The target was the ribonuclease VapC from Chloroflexota: MKICLLRGKTQKLKRRPELNHYVLDSYAVLALLGNEPGASRVEKLMLQAQSGKIKLWMSLINLGEVAYIIERRWGVEKLRAMLAYLEATALLLAEVNKDQVLAAAHIKATYTVGYADAFAIALAKQHTAVLVTGDPEYRQLEHQIDIEWLAE

The starting binder was a nanobody: QVQLQESGGGLVQAGGSLRLSCAASGRTDDIGLAGWFRQAPGTEREFVAAIRRKSGLTYYADSVKGRFTISIDKAKNTVYLQMNSLKPEDTAVYYCAAWQFTKGREFYMYWGQGTQVTVSS

This is the structural model for those sequences.
Amino acid sequence: MKICLLRGKTQKLKRRPELNHYVLDSYAVLALLGNEPGASRVEKLMLQAQSGKIKLWMSLINLGEVAYIIERRWGVEKLRAMLAYLEATALLLAEVNKDQVLAAAHIKATYTVGYADAFAIALAKQHTAVLVTGDPEYRQLEHQIDIEWLAE
Amino acid sequence: QVQLQESGGGLVQAGGSLRLSCAASGRTDDIGLAGWFRQAPGTEREFVAAIRRKSGLTYYADSVKGRFTISIDKAKNTVYLQMNSLKPEDTAVYYCAAWQFTKGREFYMYWGQGTQVTVSS
């Protein structure tokens, strides 16, 4: 009954629903693609999502960040290969609708975060999800959303 | 630098099997993800399968699930693709790929030269 319970410091939903939701930002996905220390945690989340134990999300806006980083550095052929790989994983790519755009805009107006980061935050709020990242920019949001910090 | 060398392609009848190998040499310790792509004439290169070198976690395209198995021999730095129940639609040049993502957010991707797989009906 997570959506029926309202806030209060003693009323916070510490015991999440049985199926937890996680959101990956660009940092987390790039860590997954490499041998960074945080990659092993993201990999475990992927395994849990593949087995149906969690839902693992990424906003299409953050996918766009990964995409331009890869294309700028290595070109469109390597980008196409990487996108094909990501689509074969259990990562759920969230469409962006008007409500998400306006929620992200509100976050951008309230906090000093990048516009794409605001979409990751909005998606995490939408699903009452844990945001998985290593980007310190999100530290200002620690009291607003649950954040799992990837190892350096 | 990482160099990738594929082998094991060839001609096979529909329903048959082939095993592809991809031997990696050079600075292979930093490879985090290895995999296979394929390209048929007149099409774009498509993902087939990948494996995380450290954990052994595997990923497959829907078109090959249940028929293909990717594996890795870390001691030999070799990635294998066991292809069973082959169909004419599997005819393509198969490319080994490796992803190397290092500290400082550097990303390197390597391709082999390709090996032809032809499945006749």

The site was mostly helical. Target Leu32, Leu33, Met46, Leu47, Trp74, Ala81, Met82 and Tyr85 offered nonpolar surface, interspersed with charged residues such as Glu43, Glu77 and Lys78. The nanobody met it with all three CDR loops and part of its framework. Residues are numbered sequentially along each chain, not by an antibody scheme. All structures and binding outcomes here were computed, and none was measured.

The first variant changed alanine 50 to tyrosine and leucine 57 to arginine, and predicted binding was reduced. In CDR2, Ala50 had rested against target Tyr85, and Leu57 against target Glu43 and Leu47. No reliable pose emerged. A ring may have crowded Tyr85, or a charge may have suited Leu47 poorly. The starting design remained the parent sequence.

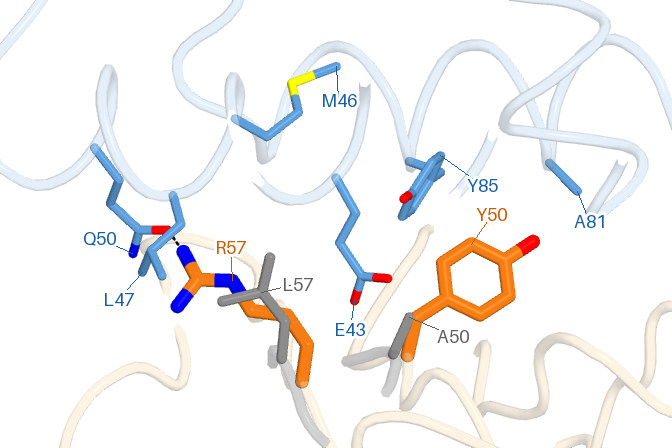
Alanine 50 to tyrosine and leucine 57 to arginine near target Glu43, Leu47 and Tyr85, with old side chains gray, new ones orange and target residues blue. In every panel, a dashed line is a polar contact in that particular model; some don't hold up in repeat predictions, and the text doesn't count them.

Changing aspartate 30 to threonine and lysine 103 to asparagine left predicted binding essentially unchanged. Position 30, in CDR1, had no consistent contact either way. In CDR3, the backbone hydrogen bond from Lys103 to target Glu36 faded to a graze, apparently at little cost. Neither edit was kept.

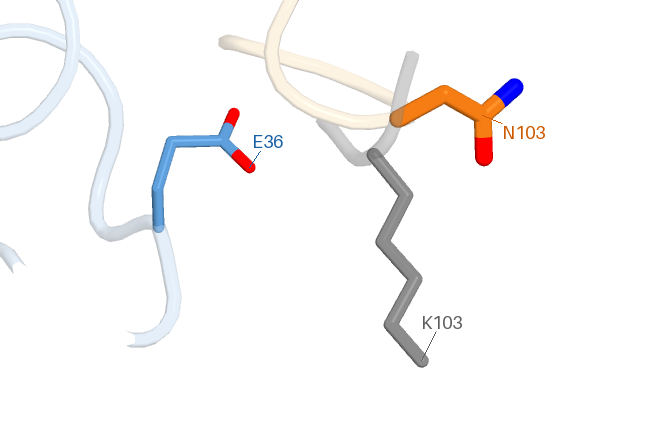
Lysine 103 to asparagine beside target Glu36.

Tyrosine 59 to phenylalanine, together with arginine 105 to glycine, was predicted to stabilize the complex. Without its hydroxyl, the CDR2 ring kept target Tyr85 and Thr89 and also reached Met46 and Gln50, plausibly settling better into a largely nonpolar patch. In CDR3, Arg105 had lain against target Tyr27 and Leu30, whereas glycine only brushed Arg73 and Trp74. Both edits entered the parent sequence, their contributions unresolved.

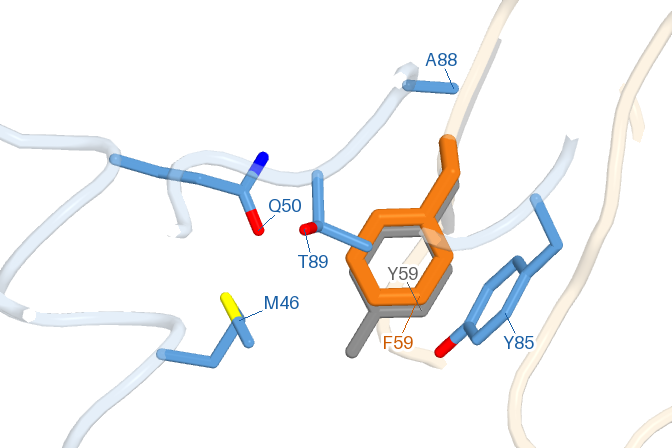
Tyrosine 59 to phenylalanine among target Met46, Gln50, Tyr85 and Thr89.

The next variant combined arginine 52 to serine, glycine 105 to lysine and phenylalanine 107 to leucine. Predicted binding was sharply reduced, with no dependable pose. Arg52, in CDR2, had formed a salt bridge with target Glu43 and hydrogen bonds to the backbone of target Leu32 and Gly34. Serine is too short and uncharged to do the same, making it a likely culprit, although the CDR3 edits may also have disturbed contacts around target Trp74.

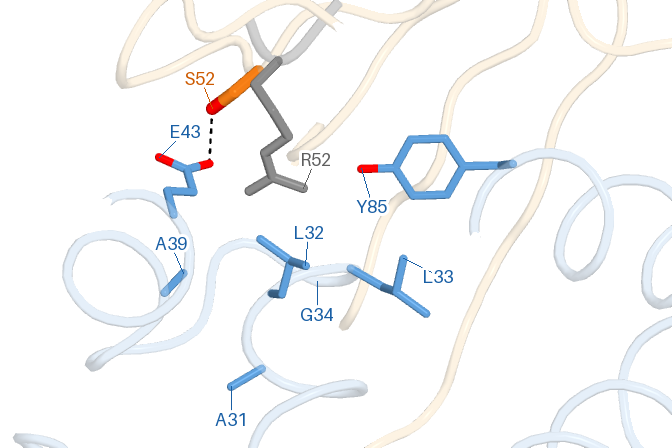
Arginine 52 to serine near target Leu32, Gly34 and Glu43.

Aspartate 29 to proline with arginine 52 to valine was predicted to destabilize the complex severely, and again no pose could be trusted. Asp29, in CDR1, had only grazed target Asn35, though proline could have altered the loop. Valine offers neither charge nor side-chain hydrogen bonds, so suspicion fell again on the loss of Arg52. The parent sequence stood.

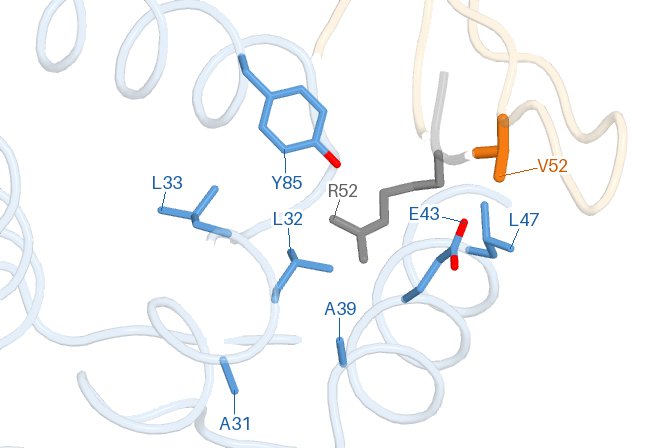
Arginine 52 to valine near target Leu32 and Glu43.

With tryptophan 99 to phenylalanine, phenylalanine 101 to methionine and phenylalanine 107 to leucine, all in CDR3, predicted binding improved. Position 99 traded a faint contact with target Ala81 for one with target Leu33. Met101 kept target Gly34 and exchanged target Leu33 for Leu30 and Glu36. Leu107 retained the packing and backbone hydrogen bond with target Trp74 while adding target Leu33 and Ile70. Slimmer hydrophobic side chains may have let the loop fit more closely, and all three were carried forward.

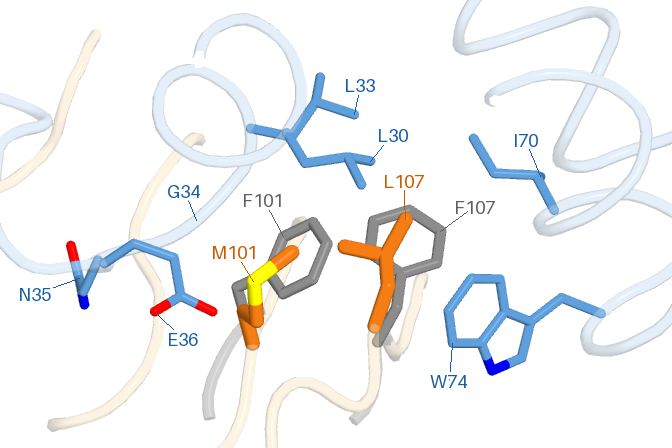
Phenylalanine 101 to methionine and phenylalanine 107 to leucine near target Leu30, Leu33, Ile70 and Trp74.

Lysine 54 to asparagine and leucine 57 to tyrosine greatly reduced predicted binding and were discarded. Lys54, in CDR2, had made no lasting contact, while Leu57 had sat against target Glu43 and Leu47. With no credible pose to inspect, I could only infer that a larger, more polar side chain fitted this spot badly.

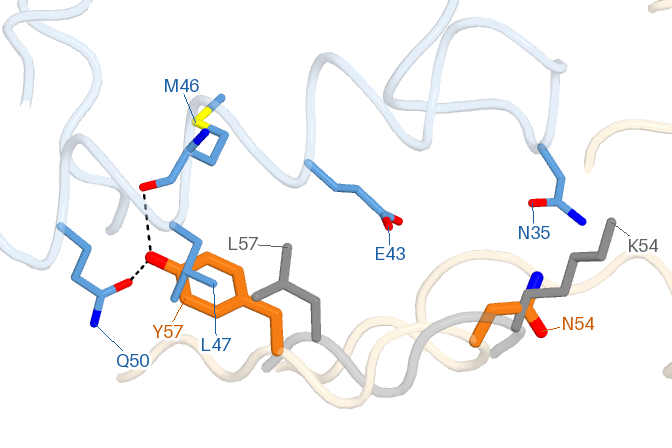
Leucine 57 to tyrosine and lysine 54 to asparagine, with target Asn35, Glu43 and Leu47.

Tyrosine 108 to histidine and methionine 109 to leucine, at the end of CDR3, improved predicted binding and joined the parent sequence. His108 lightly touched target Lys78, where tyrosine had made no stable contact. Leu109 stayed against Lys78 but lost methionine's backbone hydrogen bond to it and its contact with target Ala81. Binder Phe99 now met Ala81, while binder Met101 left target Leu30. These exchanges did not clearly explain the gain.

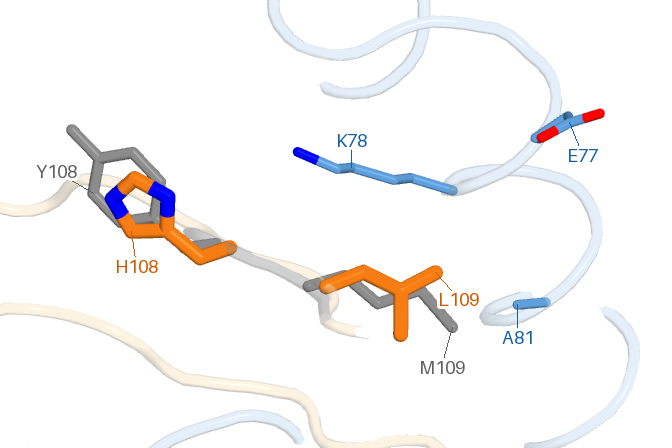
Methionine 109 to leucine and tyrosine 108 to histidine beside target Glu77, Lys78 and Ala81.

A large drop in predicted binding followed threonine 58 to alanine and phenylalanine 59 to tyrosine. Position 58, in CDR2, skimmed target Gln50 both before and after. The restored tyrosine held target Tyr85 and Thr89 but gave up Met46 and Gln50, and framework Phe47 lost its contact with Tyr85. This mirrored the earlier change at 59 and suggested that the hydroxyl was unwelcome, though Ala58 may have contributed. Phe59 and Thr58 stayed.

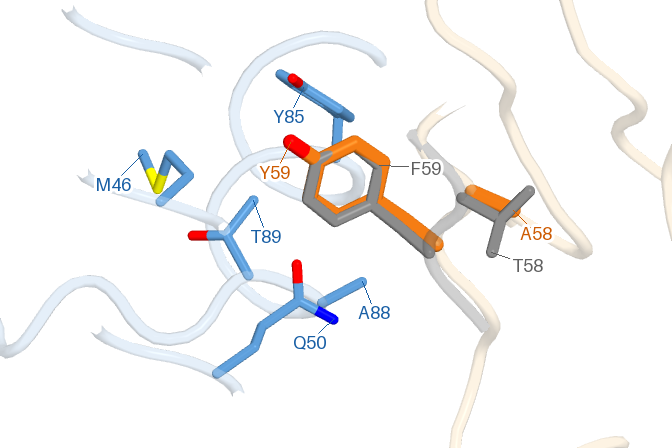
Phenylalanine 59 to tyrosine and threonine 58 to alanine near target Met46, Gln50, Tyr85 and Thr89.

Glycine 32 to threonine, paired with arginine 53 to tyrosine, was predicted to stabilize the complex, and both were retained. In CDR1, glycine had hardly reached target Leu33, Gly34 and Asn35, whereas threonine nestled against that stretch, probably filling a small gap. Position 53, in CDR2, made no persistent contact as either residue. Elsewhere, binder Phe37 gained target Ala84 and binder Phe99 gained target Lys78, while binder Arg52 lost its hydrogen bond to target Gly34 and binder Leu57 lost a contact with target Met46.

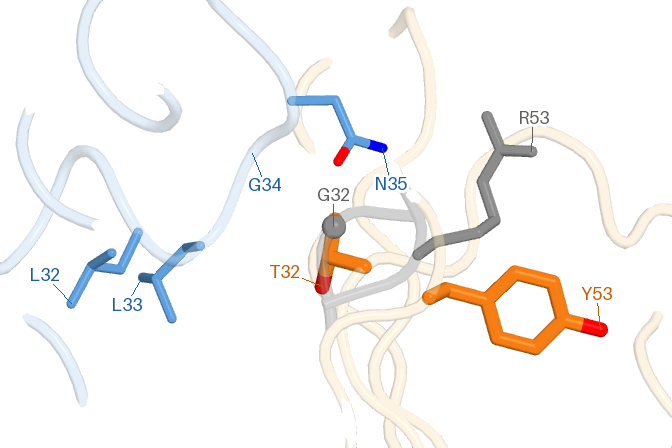
Glycine 32 to threonine and arginine 53 to tyrosine by target Leu33, Gly34 and Asn35.

Arginine 52 to glycine and phenylalanine 99 to tyrosine reduced predicted binding drastically, leaving no convincing pose. Glycine removed the side chain that had tied CDR2 to target Glu43 and the target Leu32 backbone. Phe99 had been lodged against target Lys78, Ala81 and Met82, where a hydroxyl might be hard to accommodate, but its effect could not be separated. Both edits were dropped.

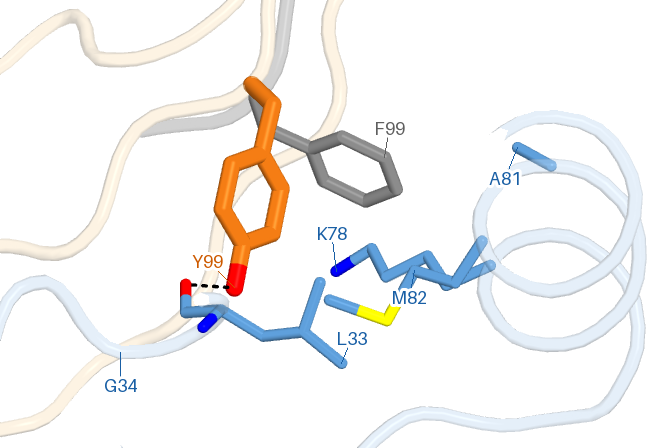
Phenylalanine 99 to tyrosine near target Lys78, Ala81 and Met82.

Another variant carried arginine 52 to histidine, histidine 108 to arginine and leucine 109 to arginine. It was predicted to destabilize the complex strongly and yielded no well-defined pose. Histidine is shorter than arginine and mostly neutral, a poor replacement opposite target Glu43. His108 and Leu109 had both been near target Lys78, so the new positive charges may have been repelled despite neighboring Glu77. The parent sequence was unchanged.

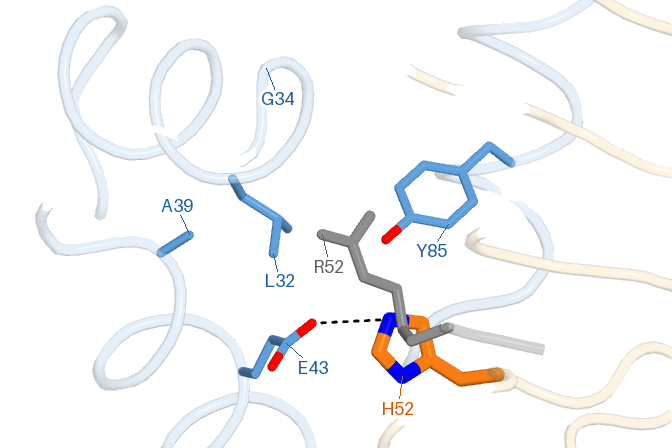
Arginine 52 to histidine near target Leu32 and Glu43.

Predicted binding was reduced by phenylalanine 59 to proline with phenylalanine 99 to leucine, and neither was adopted. Proline kept target Tyr85 and Thr89 and added Ala88, but lost Met46. Leu99 merely brushed target Met82, abandoning Lys78 and Ala81. Surrounding contacts shifted too, with binder Leu57 moving from target Glu43 to Met46. Both smaller side chains seemed to cover less of the surface than the aromatic rings had.

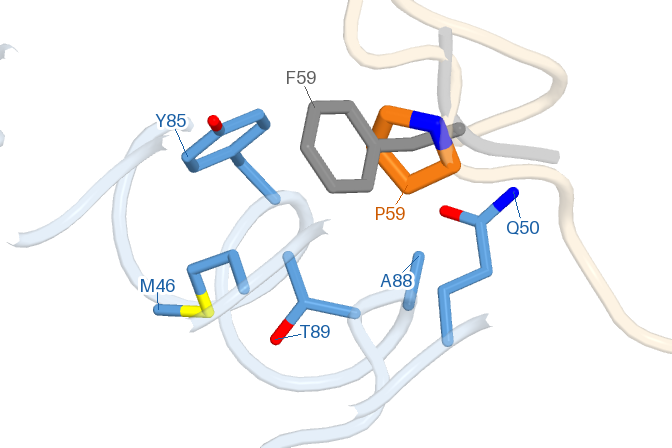
Phenylalanine 59 to proline among target Met46, Tyr85, Ala88 and Thr89.

Threonine 32 to glutamate, leucine 57 to isoleucine and leucine 109 to valine cut predicted binding heavily, and the nanobody adopted a different pose. Position 32 left the target loop around Gly34. Its glutamate hydrogen-bonded to target Tyr85 but lay close to target Glu43, a probable source of repulsion. Ile57 met target Gln50 instead of Glu43 and Leu47, and Val109 met target Ala81 instead of Glu77 and Lys78. None was kept.

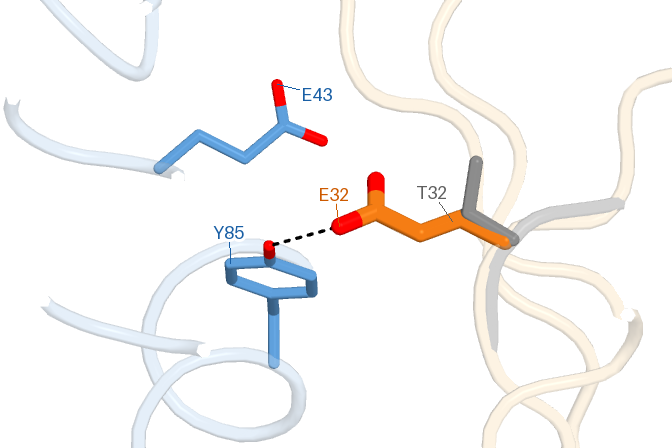
Threonine 32 to glutamate near target Glu43 and Tyr85, with the old binder laid onto the new pose.

Arginine 52 to glycine, phenylalanine 59 to methionine and glutamate 106 to tyrosine were together predicted to destabilize the complex greatly. No reliable pose was found. The salt bridge partner for target Glu43 was gone again, as was the ring against target Met46, Tyr85 and Thr89. Glu106, in CDR3, had only grazed target Arg73 and Trp74. The missing arginine was the simplest explanation, so this said little about the other edits.

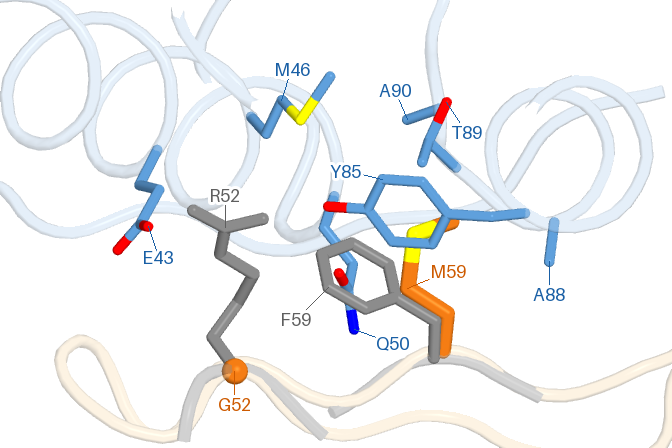
Phenylalanine 59 to methionine and arginine 52 to glycine near target Glu43, Met46 and Tyr85, with the variant laid onto the earlier design's pose.

The best design overall was the variant that introduced Thr32 and Tyr53, which also carried Phe59, Phe99, Met101, Gly105, Leu107, His108 and Leu109. Its predicted binding was greatly improved over the start, with a confidently modelled interface.

Its sequence was: QVQLQESGGGLVQAGGSLRLSCAASGRTDDITLAGWFRQAPGTEREFVAAIRYKSGLTFYADSVKGRFTISIDKAKNTVYLQMNSLKPEDTAVYYCAAFQMTKGGELHLYWGQGTQVTVSS

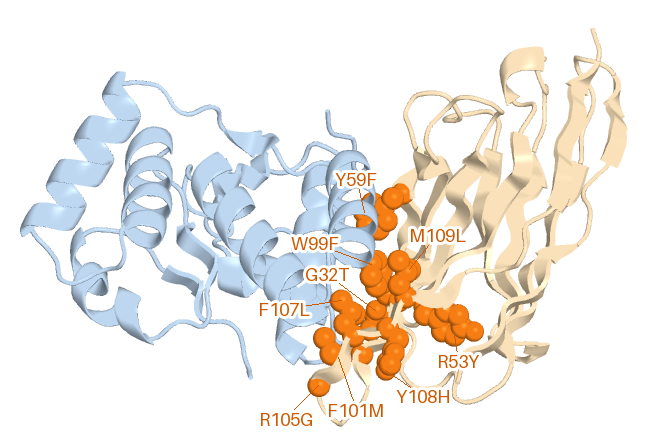
The final complex, with the target pale blue, the binder pale orange and side chains that differ from the start as orange spheres.

For this target, the predictions favored a polar anchor surrounded by closely fitted nonpolar side chains. The anchor was binder Arg52, bridging to target Glu43 and hydrogen-bonding to the target Leu32 backbone, with binder Ser55 also engaging Glu43. Every variant that replaced this arginine lost its pose, although each carried other edits.

Around it, the favored binder had phenylalanine at 59 against target Met46, Tyr85 and Thr89, leucine at 57 against target Leu47, and a small, neutral threonine at 32 beside the target's Gly34 loop. In CDR3 it had phenylalanine at 99 over target Ala81 and Met82, methionine at 101 and leucine at 107 against target Leu33 and Trp74, and leucine at 109 along target Glu77 and Lys78. Framework Phe37 and Phe47 covered the target helix from Ala81 to Ala88.

With the caution that no edit was tested alone, the predictions argued against bulk at binder positions 50 and 57, a hydroxyl on the ring at 59, shrinking the rings at 59 and 99, and placing an acid near target Glu43 or added positive charge near target Lys78.